An arginine juts from the helical binding site of the target, a minor structural protein, at the edge of a hydrophobic patch of leucine, valine and methionine. A 93-residue minibinder was changed a few positions at a time against this site, and each mutant was compared with the current lead, the best design up to that point. All structures were modelled, and every effect on binding was computed from those models rather than measured.

Target sequence: MAVGFLWNKAKGLQENREKTEDGVRALLKDRLISIHACAVKRNAITYTELERASTMYEAYHGLGGNGTGTAIMEELRRLHIQKDN

Starting binder: DNSKETLKAALRALIPDSESMISKAKSSASSDDDDDEDEAQRRATADFVKNASFQLNLLQKALDFIENDDDDDDDEDDIDDQLHKVRKPLVFQ

A model of the two together, with the target as the first chain:
């Protein structure tokens, strides 16, 4: 799991940024999938979780992510919203 | 190019999410009793916490790296003159 950013040691800053973008985009997708799975299992989501998911979706989309994030956000918005803690 | 700002925003979103996931996992592991079924789950939780914590560290270092690159690249008149002070070899300690 730790390999994603270690490969940046051999390259310059510009190349490092592009590889970081790829890794971050993949992490954002994975996190959105995880948030979705957890919220669906609970059949509920908090405002804080929804806000974090929305922010991550915007970043995912800005880094070239596609329809998987949009589908997840649509489903998260349909869940019952409960109060934070 | 707005991709740097998007990347900063992505890291700023991932870091709190990773912190929350780790904190929740640690809280579960701390309050679990010594039920026999929990030994394998306890190990999986500990592995998750270890791996997620390392990933969080890498995310924080990546954000710091991008913010330093912003500060150092403002003046690009002569790249060779500025490389000697603004860039270090990529060494993660």
């Amino acid at each position: 799991m730790a390999v994603g950013f270690l490969w940046n040691k051999a390259k310059g800053l510009q190349e490092n940024r592009e590889k970081t973008e790829d890794g971050v985009r993949a992490l954002l997708k994975d996190r959105l999938i995880s948030i979705h799975a957890c919220a669906v299992k609970r059949n509920a989501i908090t405002y804080t979780e929804l806000e974090r998911a929305s922010t991550m979706y915007e970043a995912y989309h800005g880094l070239g992510g596609n329809g998987t994030g949009t589908a997840i956000m649509e489903e998260l918005r349909r869940l019952h919203i409960q109060k934070d803690n | 190019d707005n991709s740097k700002e998007t990347l900063k925003a992505a890291l700023r979103a991932l870091i709190p999410d990773s912190e929350s996931m780790i904190s929740k996992a640690k809280s579960s592991a701390s309050s679990d009793d010594d039920d026999d079924e929990d030994e394998a789950q306890r190990r999986a939780t500990a592995d998750f916490v270890k791996n997620a914590s390392f990933q969080l560290n890498l995310l924080q270092k990546a954000l710091d790296f991008i913010e330093n690159d912003d500060d150092d690249d403002d003046d690009e008149d002569d790249i060779d003159d500025q490389l000697h002070k603004v860039r270090k070899p990529l060494v993660f300690q």

That arginine was the target's R31. In the starting model, binder D17 formed salt bridges with it and with R52, while binder L14 lay against L27, L28 and R31. Further along the binder's first helix, L7 rested on target T20, E21 and V24. All changes below are in the binder.

## Mutant 1

S18T/S20Y/D73E gave a large predicted gain and became the current lead. Binder T18 kept serine's hydrogen bond to target R31, while Y20 traded a hydrogen bond to R52 for packing against it. An aromatic ring suits the flat face of an arginine, which may have helped. E73 made no lasting contact. The binder also repositioned, bringing its A10 against target L63, so no single change could be credited.

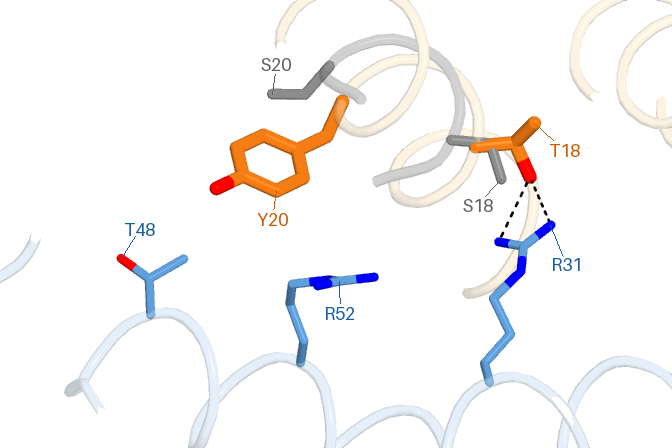
S20Y and S18T near target R31, T48 and R52, with the old binder overlaid on the new pose, old side chains gray, new ones orange and target residues blue. Each close-up shows one of several predicted models, with close polar atoms joined by dashes; some don't hold up in repeat predictions, and the text doesn't count them.

## Mutant 2

K4Q/L58V left predicted affinity about the same, and the lead stayed. Q4 removed a positive charge from beside target R17 but only grazed that residue. The shorter V58 lost leucine's contact with target A10, while binder L83 picked up T20. These effects may have been minor or may have cancelled.

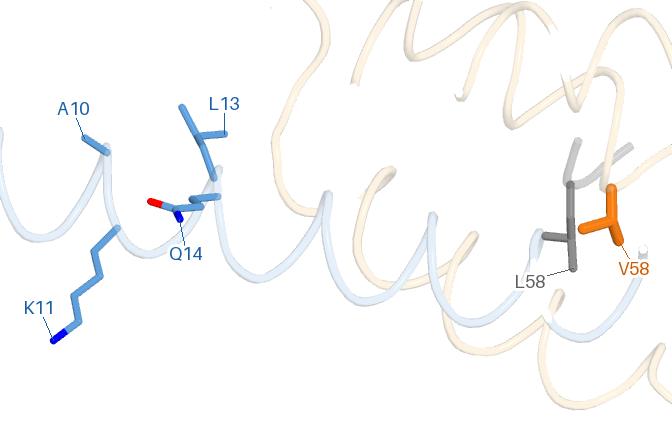
L58V with target A10, K11, L13 and Q14.

## Mutant 3

L14M/M21P/A62E scored far below the current lead and was dropped. In the lead, binder L14 had covered target L27, L28 and R31, M21 had leaned on R31 and R52, and A62 had skimmed L13 and T20. The mutant could not be placed reliably on the target, leaving no new contacts to interpret. Proline disrupting the first helix was a plausible but unproven cause.

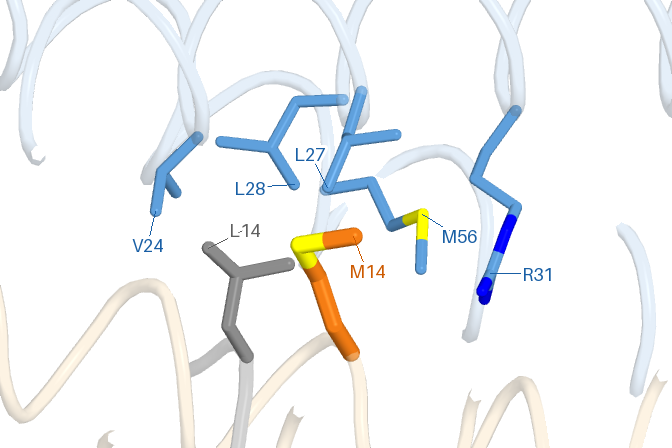
L14M with target V24, L27, L28, R31 and M56.

## Mutant 4

For L7K/L14Y, predicted affinity fell sharply, and neither change was kept. Binder L7 had spanned target R17, T20, E21, V24 and L63, whereas lysine held only T20. Y14 hydrogen-bonded to R31 but lost L28, and the binder moved, giving up contacts with G62, L63 and V24. A charge and a bulky polar ring probably fitted poorly where leucines had covered greasy surface.

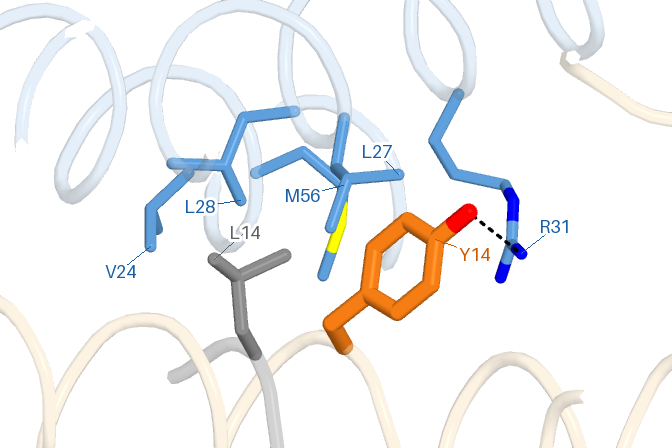
L14Y with target V24, L27, L28, R31 and M56.

## Mutant 5

L7K/A62M was predicted to destabilize the complex and was set aside. This time binder K7 touched only target E21, without forming a salt bridge. M62 reached target W7, but the binder settled differently and its L11 left V24. Both mutants carrying K7 had shed most of leucine's contacts, suggesting that this position needed a hydrophobic side chain.

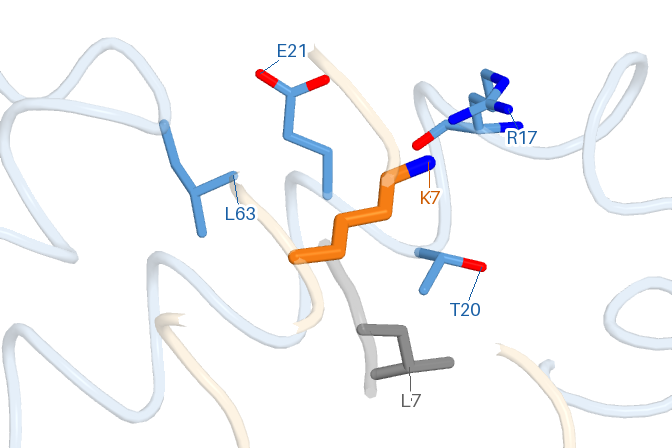
L7K with target R17, T20, E21 and L63, the old binder overlaid on the new pose.

## Mutant 6

With D77K/D80A, predicted affinity rose, and this mutant took over as the current lead. Neither aspartate in the binder's third helix had held a stable contact. Now K77 lay against target N16, and A80 nestled among N16, K19 and T20. Nearby, binder E73 reached L13, and E76 met N16 and formed a salt bridge with R17. Replacing the two acids seemed to let this helix settle onto the target, outweighing the first helix's lost contacts from L7 to L63 and from L11 to V24.

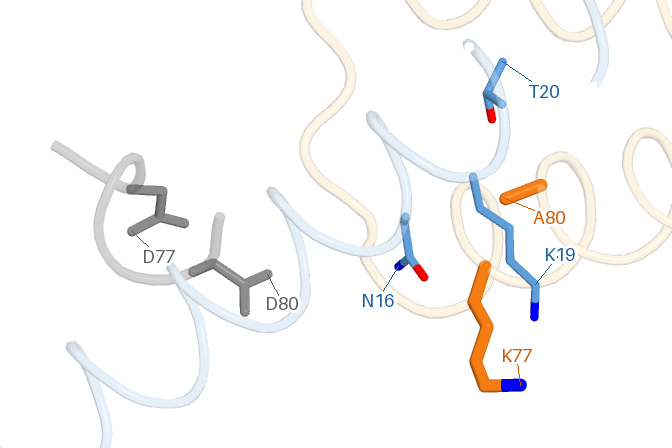
D80A and D77K with target N16, K19 and T20, the old binder overlaid on the new pose.

## Mutant 7

D17S/E73W brought a predicted loss and was not carried forward. Binder D17 had paired with target R31 and R52 and rested on M56, but serine merely brushed R31 and M56. W73 lay over G12 and L13 at the cost of glutamate's salt bridge to K9. The added aromatic surface apparently did not repay the loss of charge pairing.

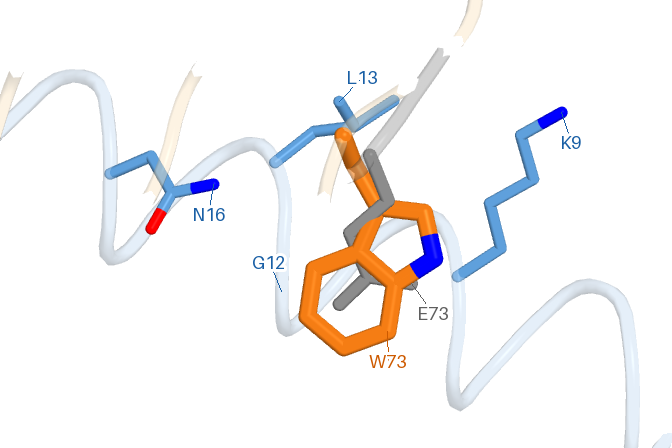
E73W with target K9, G12, L13 and N16.

## Mutant 8

Predicted affinity decreased steeply with A80L/P89V, so the lead stood. Binder L80 kept only T20 of alanine's target partners, and V89 lost proline's contact with D30. Binder R87 gained L27 and D30, but E73 left L13, K77 left N16, and the bridge from E76 to R17 broke. Leucine may have been too large to let the third helix lie close.

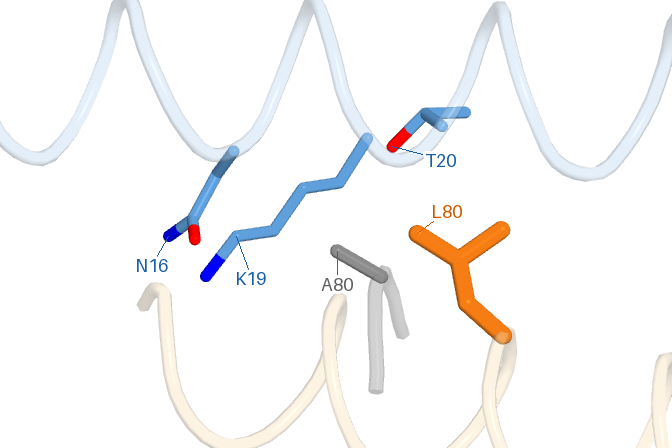
A80L with target N16, K19 and T20.

## Mutant 9

A13P/H84P scored below the current lead and was discarded. Binder P13 sat against target T55, which alanine had only skimmed, while P84 lost histidine's contact with K19. A new salt bridge from binder R87 to D30 did not rescue the mutant. Both prolines fell within helices, where their missing backbone hydrogen bond and rigid ring probably caused strain.

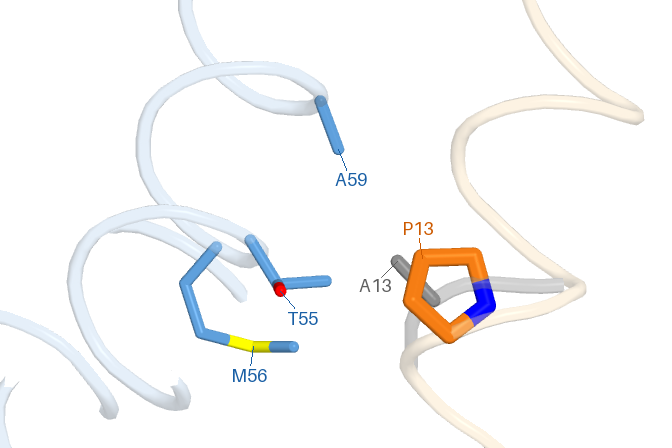
A13P with target T55, M56 and A59.

## Mutant 10

A80E/P89V/L90F lowered predicted affinity and was not kept. Binder E80 made only glancing contact with target K19, despite their opposite charges. V89 again lost D30, while F90 pressed more closely on R31 than leucine had. The same contacts of binder E73, E76 and K77 vanished as in mutant 8. This fitted a need for a small residue at position 80, although the shared P89V could also have contributed.

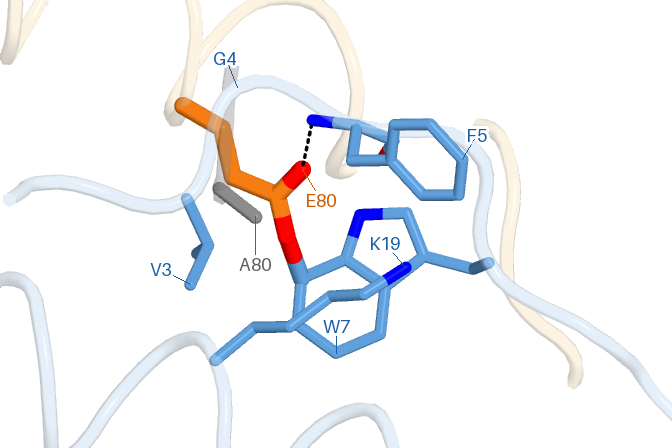
A80E with target V3, G4, F5, W7 and K19, the old binder overlaid on the new pose.

## Mutant 11

L14W/D17E/H84Q produced a large predicted loss, leaving the lead in place. The contacts did not explain it. Binder W14 kept leucine's partners and added target M56, E17 retained the bridges to R31 and R52, and Q84 added a hydrogen bond to the backbone of K19. Crowding by the larger side chains at 14 and 17 was one possibility.

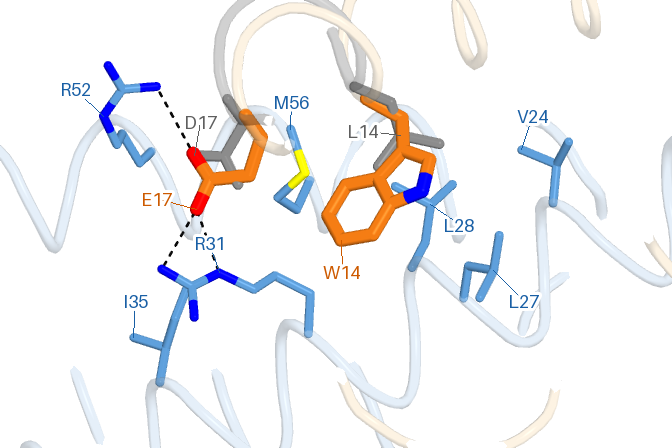
L14W and D17E with target V24, L27, L28, R31, I35, R52 and M56.

## Mutant 12

D1S/L83I was predicted to stabilize the complex and became the current lead. Binder residue 1 stayed clear of the target in both forms. At position 83, leucine had touched target T20, whereas isoleucine lay over G23 and V24, and binder Q55 also gained L27. Glycine leaves a hollow on a helix surface that a branched hydrophobic side chain can fill. L83I was therefore the likelier contributor, though it was not tested alone.

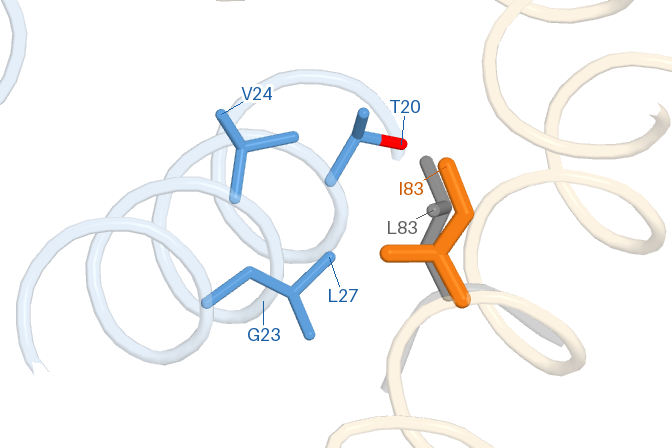
L83I with target T20, G23, V24 and L27.

## Mutant 13

R87Q/K88E scored about level with the current lead and was not adopted. Binder Q87 touched target G23 and A26 in place of arginine's A26 and L27. E88 lost lysine's faint contact with D30, and binder Q55 left L27. These loop positions seemed tolerant, even of a charge reversal.

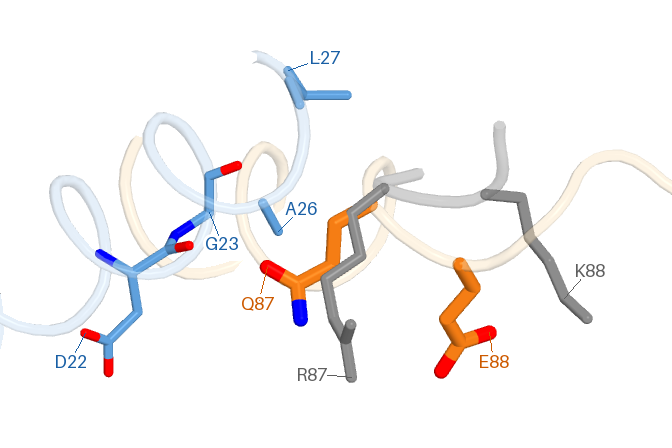
R87Q and K88E with target D22, G23, A26 and L27.

## Mutant 14

Predicted affinity was essentially unchanged by L14I/V86R, and the lead was retained. Binder I14 covered target L27, L28 and R31 just as leucine had, consistent with their similar size and chemistry. Where V86 had grazed L27, R86 met A26 and formed a salt bridge with D30. An exposed charge pair competes with water, which may explain the lack of net benefit.

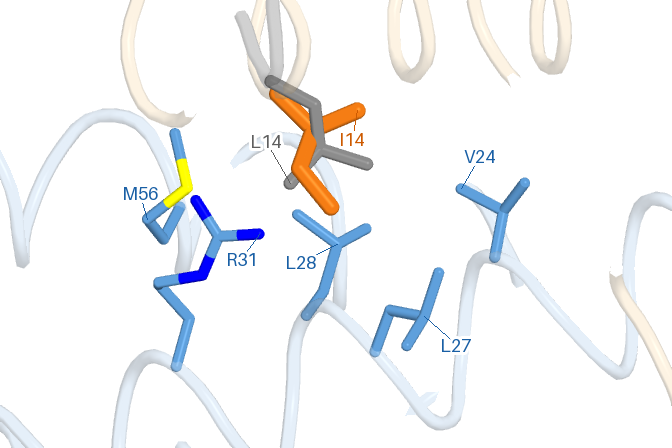
L14I with target V24, L27, L28, R31 and M56.

## Mutant 15

E76Q/K77D/A80S led to a predicted loss and went no further. Neutral Q76 in the binder lost the salt bridge to target R17, and D77 left N16 to pair with K19. S80 stayed close, hydrogen-bonding to T20 and the backbone of N16. The new polar contacts apparently failed to replace the old ones, but the cost could not be pinned on one change.

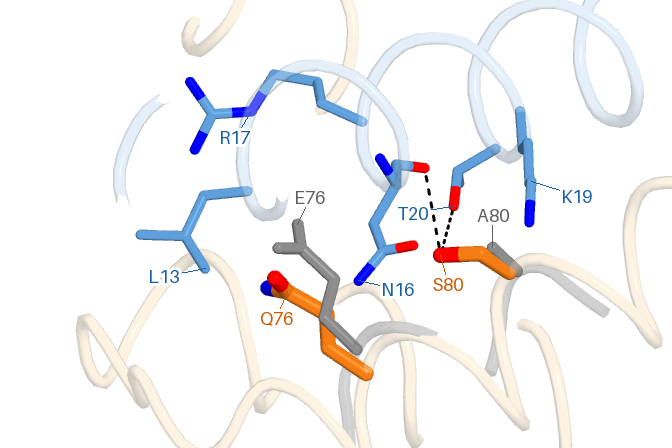
A80S and E76Q with target L13, N16, R17, K19 and T20.

## Mutant 16

Predicted affinity fell with T6F/L7F, and both changes were dropped. Binder F6 kept target G62 but lost threonine's contact with L63. F7 touched the same residues as leucine, and binder Q55 slipped off L27. The rings reached no new partners, so they may simply have fitted this surface less well.

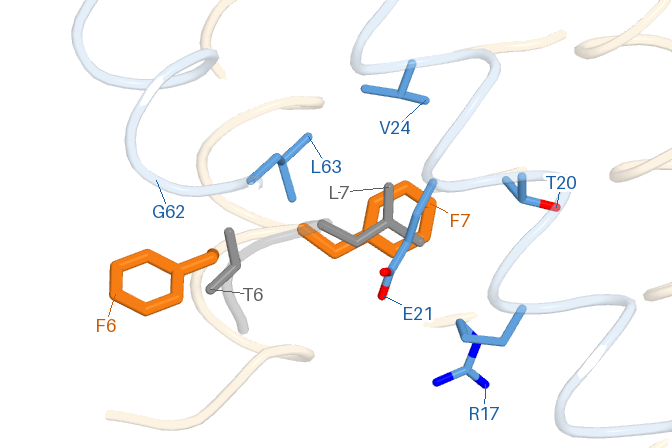
L7F and T6F with target R17, T20, E21, V24, G62 and L63.

## Mutant 17

L14A/K88R was predicted to destabilize the complex and was set aside. Binder A14 scarcely reached target L27, L28 and R31, and R88 lost a marginal contact with D30. Binder L7 also left V24, and A80 left K19. Since position 88 had tolerated a change in mutant 13, leaving the hydrophobic patch underfilled was the likelier cause.

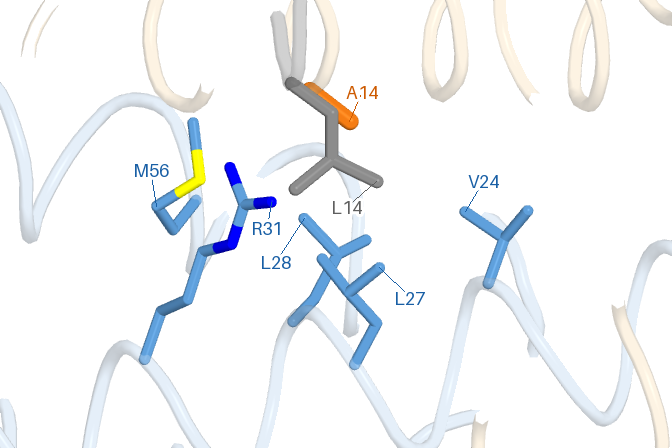
L14A with target V24, L27, L28, R31 and M56.

## Mutant 18

Y20N/K77L scored below the current lead and was not kept. Binder Y20 had rested on target T48 and R52, but asparagine held neither. L77 still touched N16, as lysine had. The missing ring was the more visible loss, in line with a useful role for tyrosine in mutant 1.

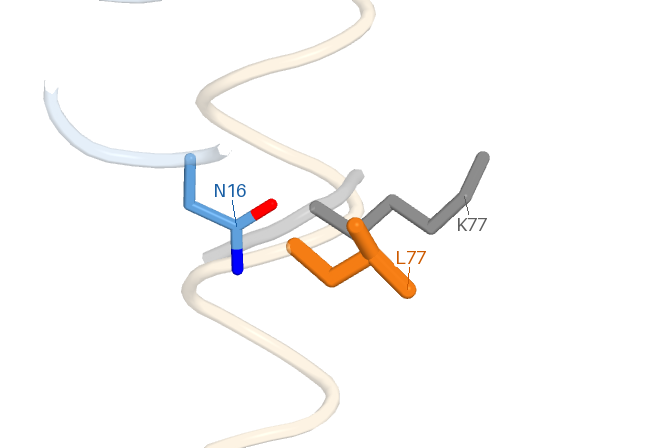
K77L with target N16.

## The final design

Mutant 12 was the best design overall. It carried D1S/S18T/S20Y/D73E/D77K/D80A/L83I and scored far above the starting binder, with a confidently predicted interface.

Final binder: SNSKETLKAALRALIPDTEYMISKAKSSASSDDDDDEDEAQRRATADFVKNASFQLNLLQKALDFIENDDDDEDDEKDIADQIHKVRKPLVFQ

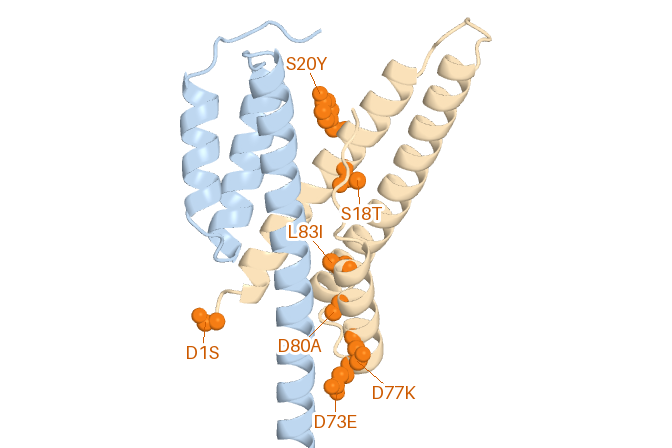
The whole final complex, with the target pale blue, the binder pale orange and side chains that differ from the start as orange spheres.

## What the target wanted

Because changes were always made in groups, these preferences were inferred. On the binder's first helix, the predictions favored medium-sized aliphatic side chains: leucine at 7 against target T20, E21 and V24, and leucine or isoleucine at 14 against L27, L28 and R31. Around the target's R31 and R52, they favored aspartate at 17 for salt bridges, a small hydroxyl side chain at 18 for a hydrogen bond, and tyrosine at 20 for packing.

On the third helix, they favored glutamate at 73 near target K9 and L13, glutamate at 76 opposite R17, lysine at 77 against N16, alanine at 80 for a close approach, and isoleucine at 83 over G23 and V24.

The predictions argued against lysine at 7, aromatic rings at 6, 7 or 14, alanine at 14, larger side chains at 80, prolines inside helices, and removal of the acids at 17, 73 and 76. Overall, they favored side chains sized to the target's surface over extra bulk or added polar contacts.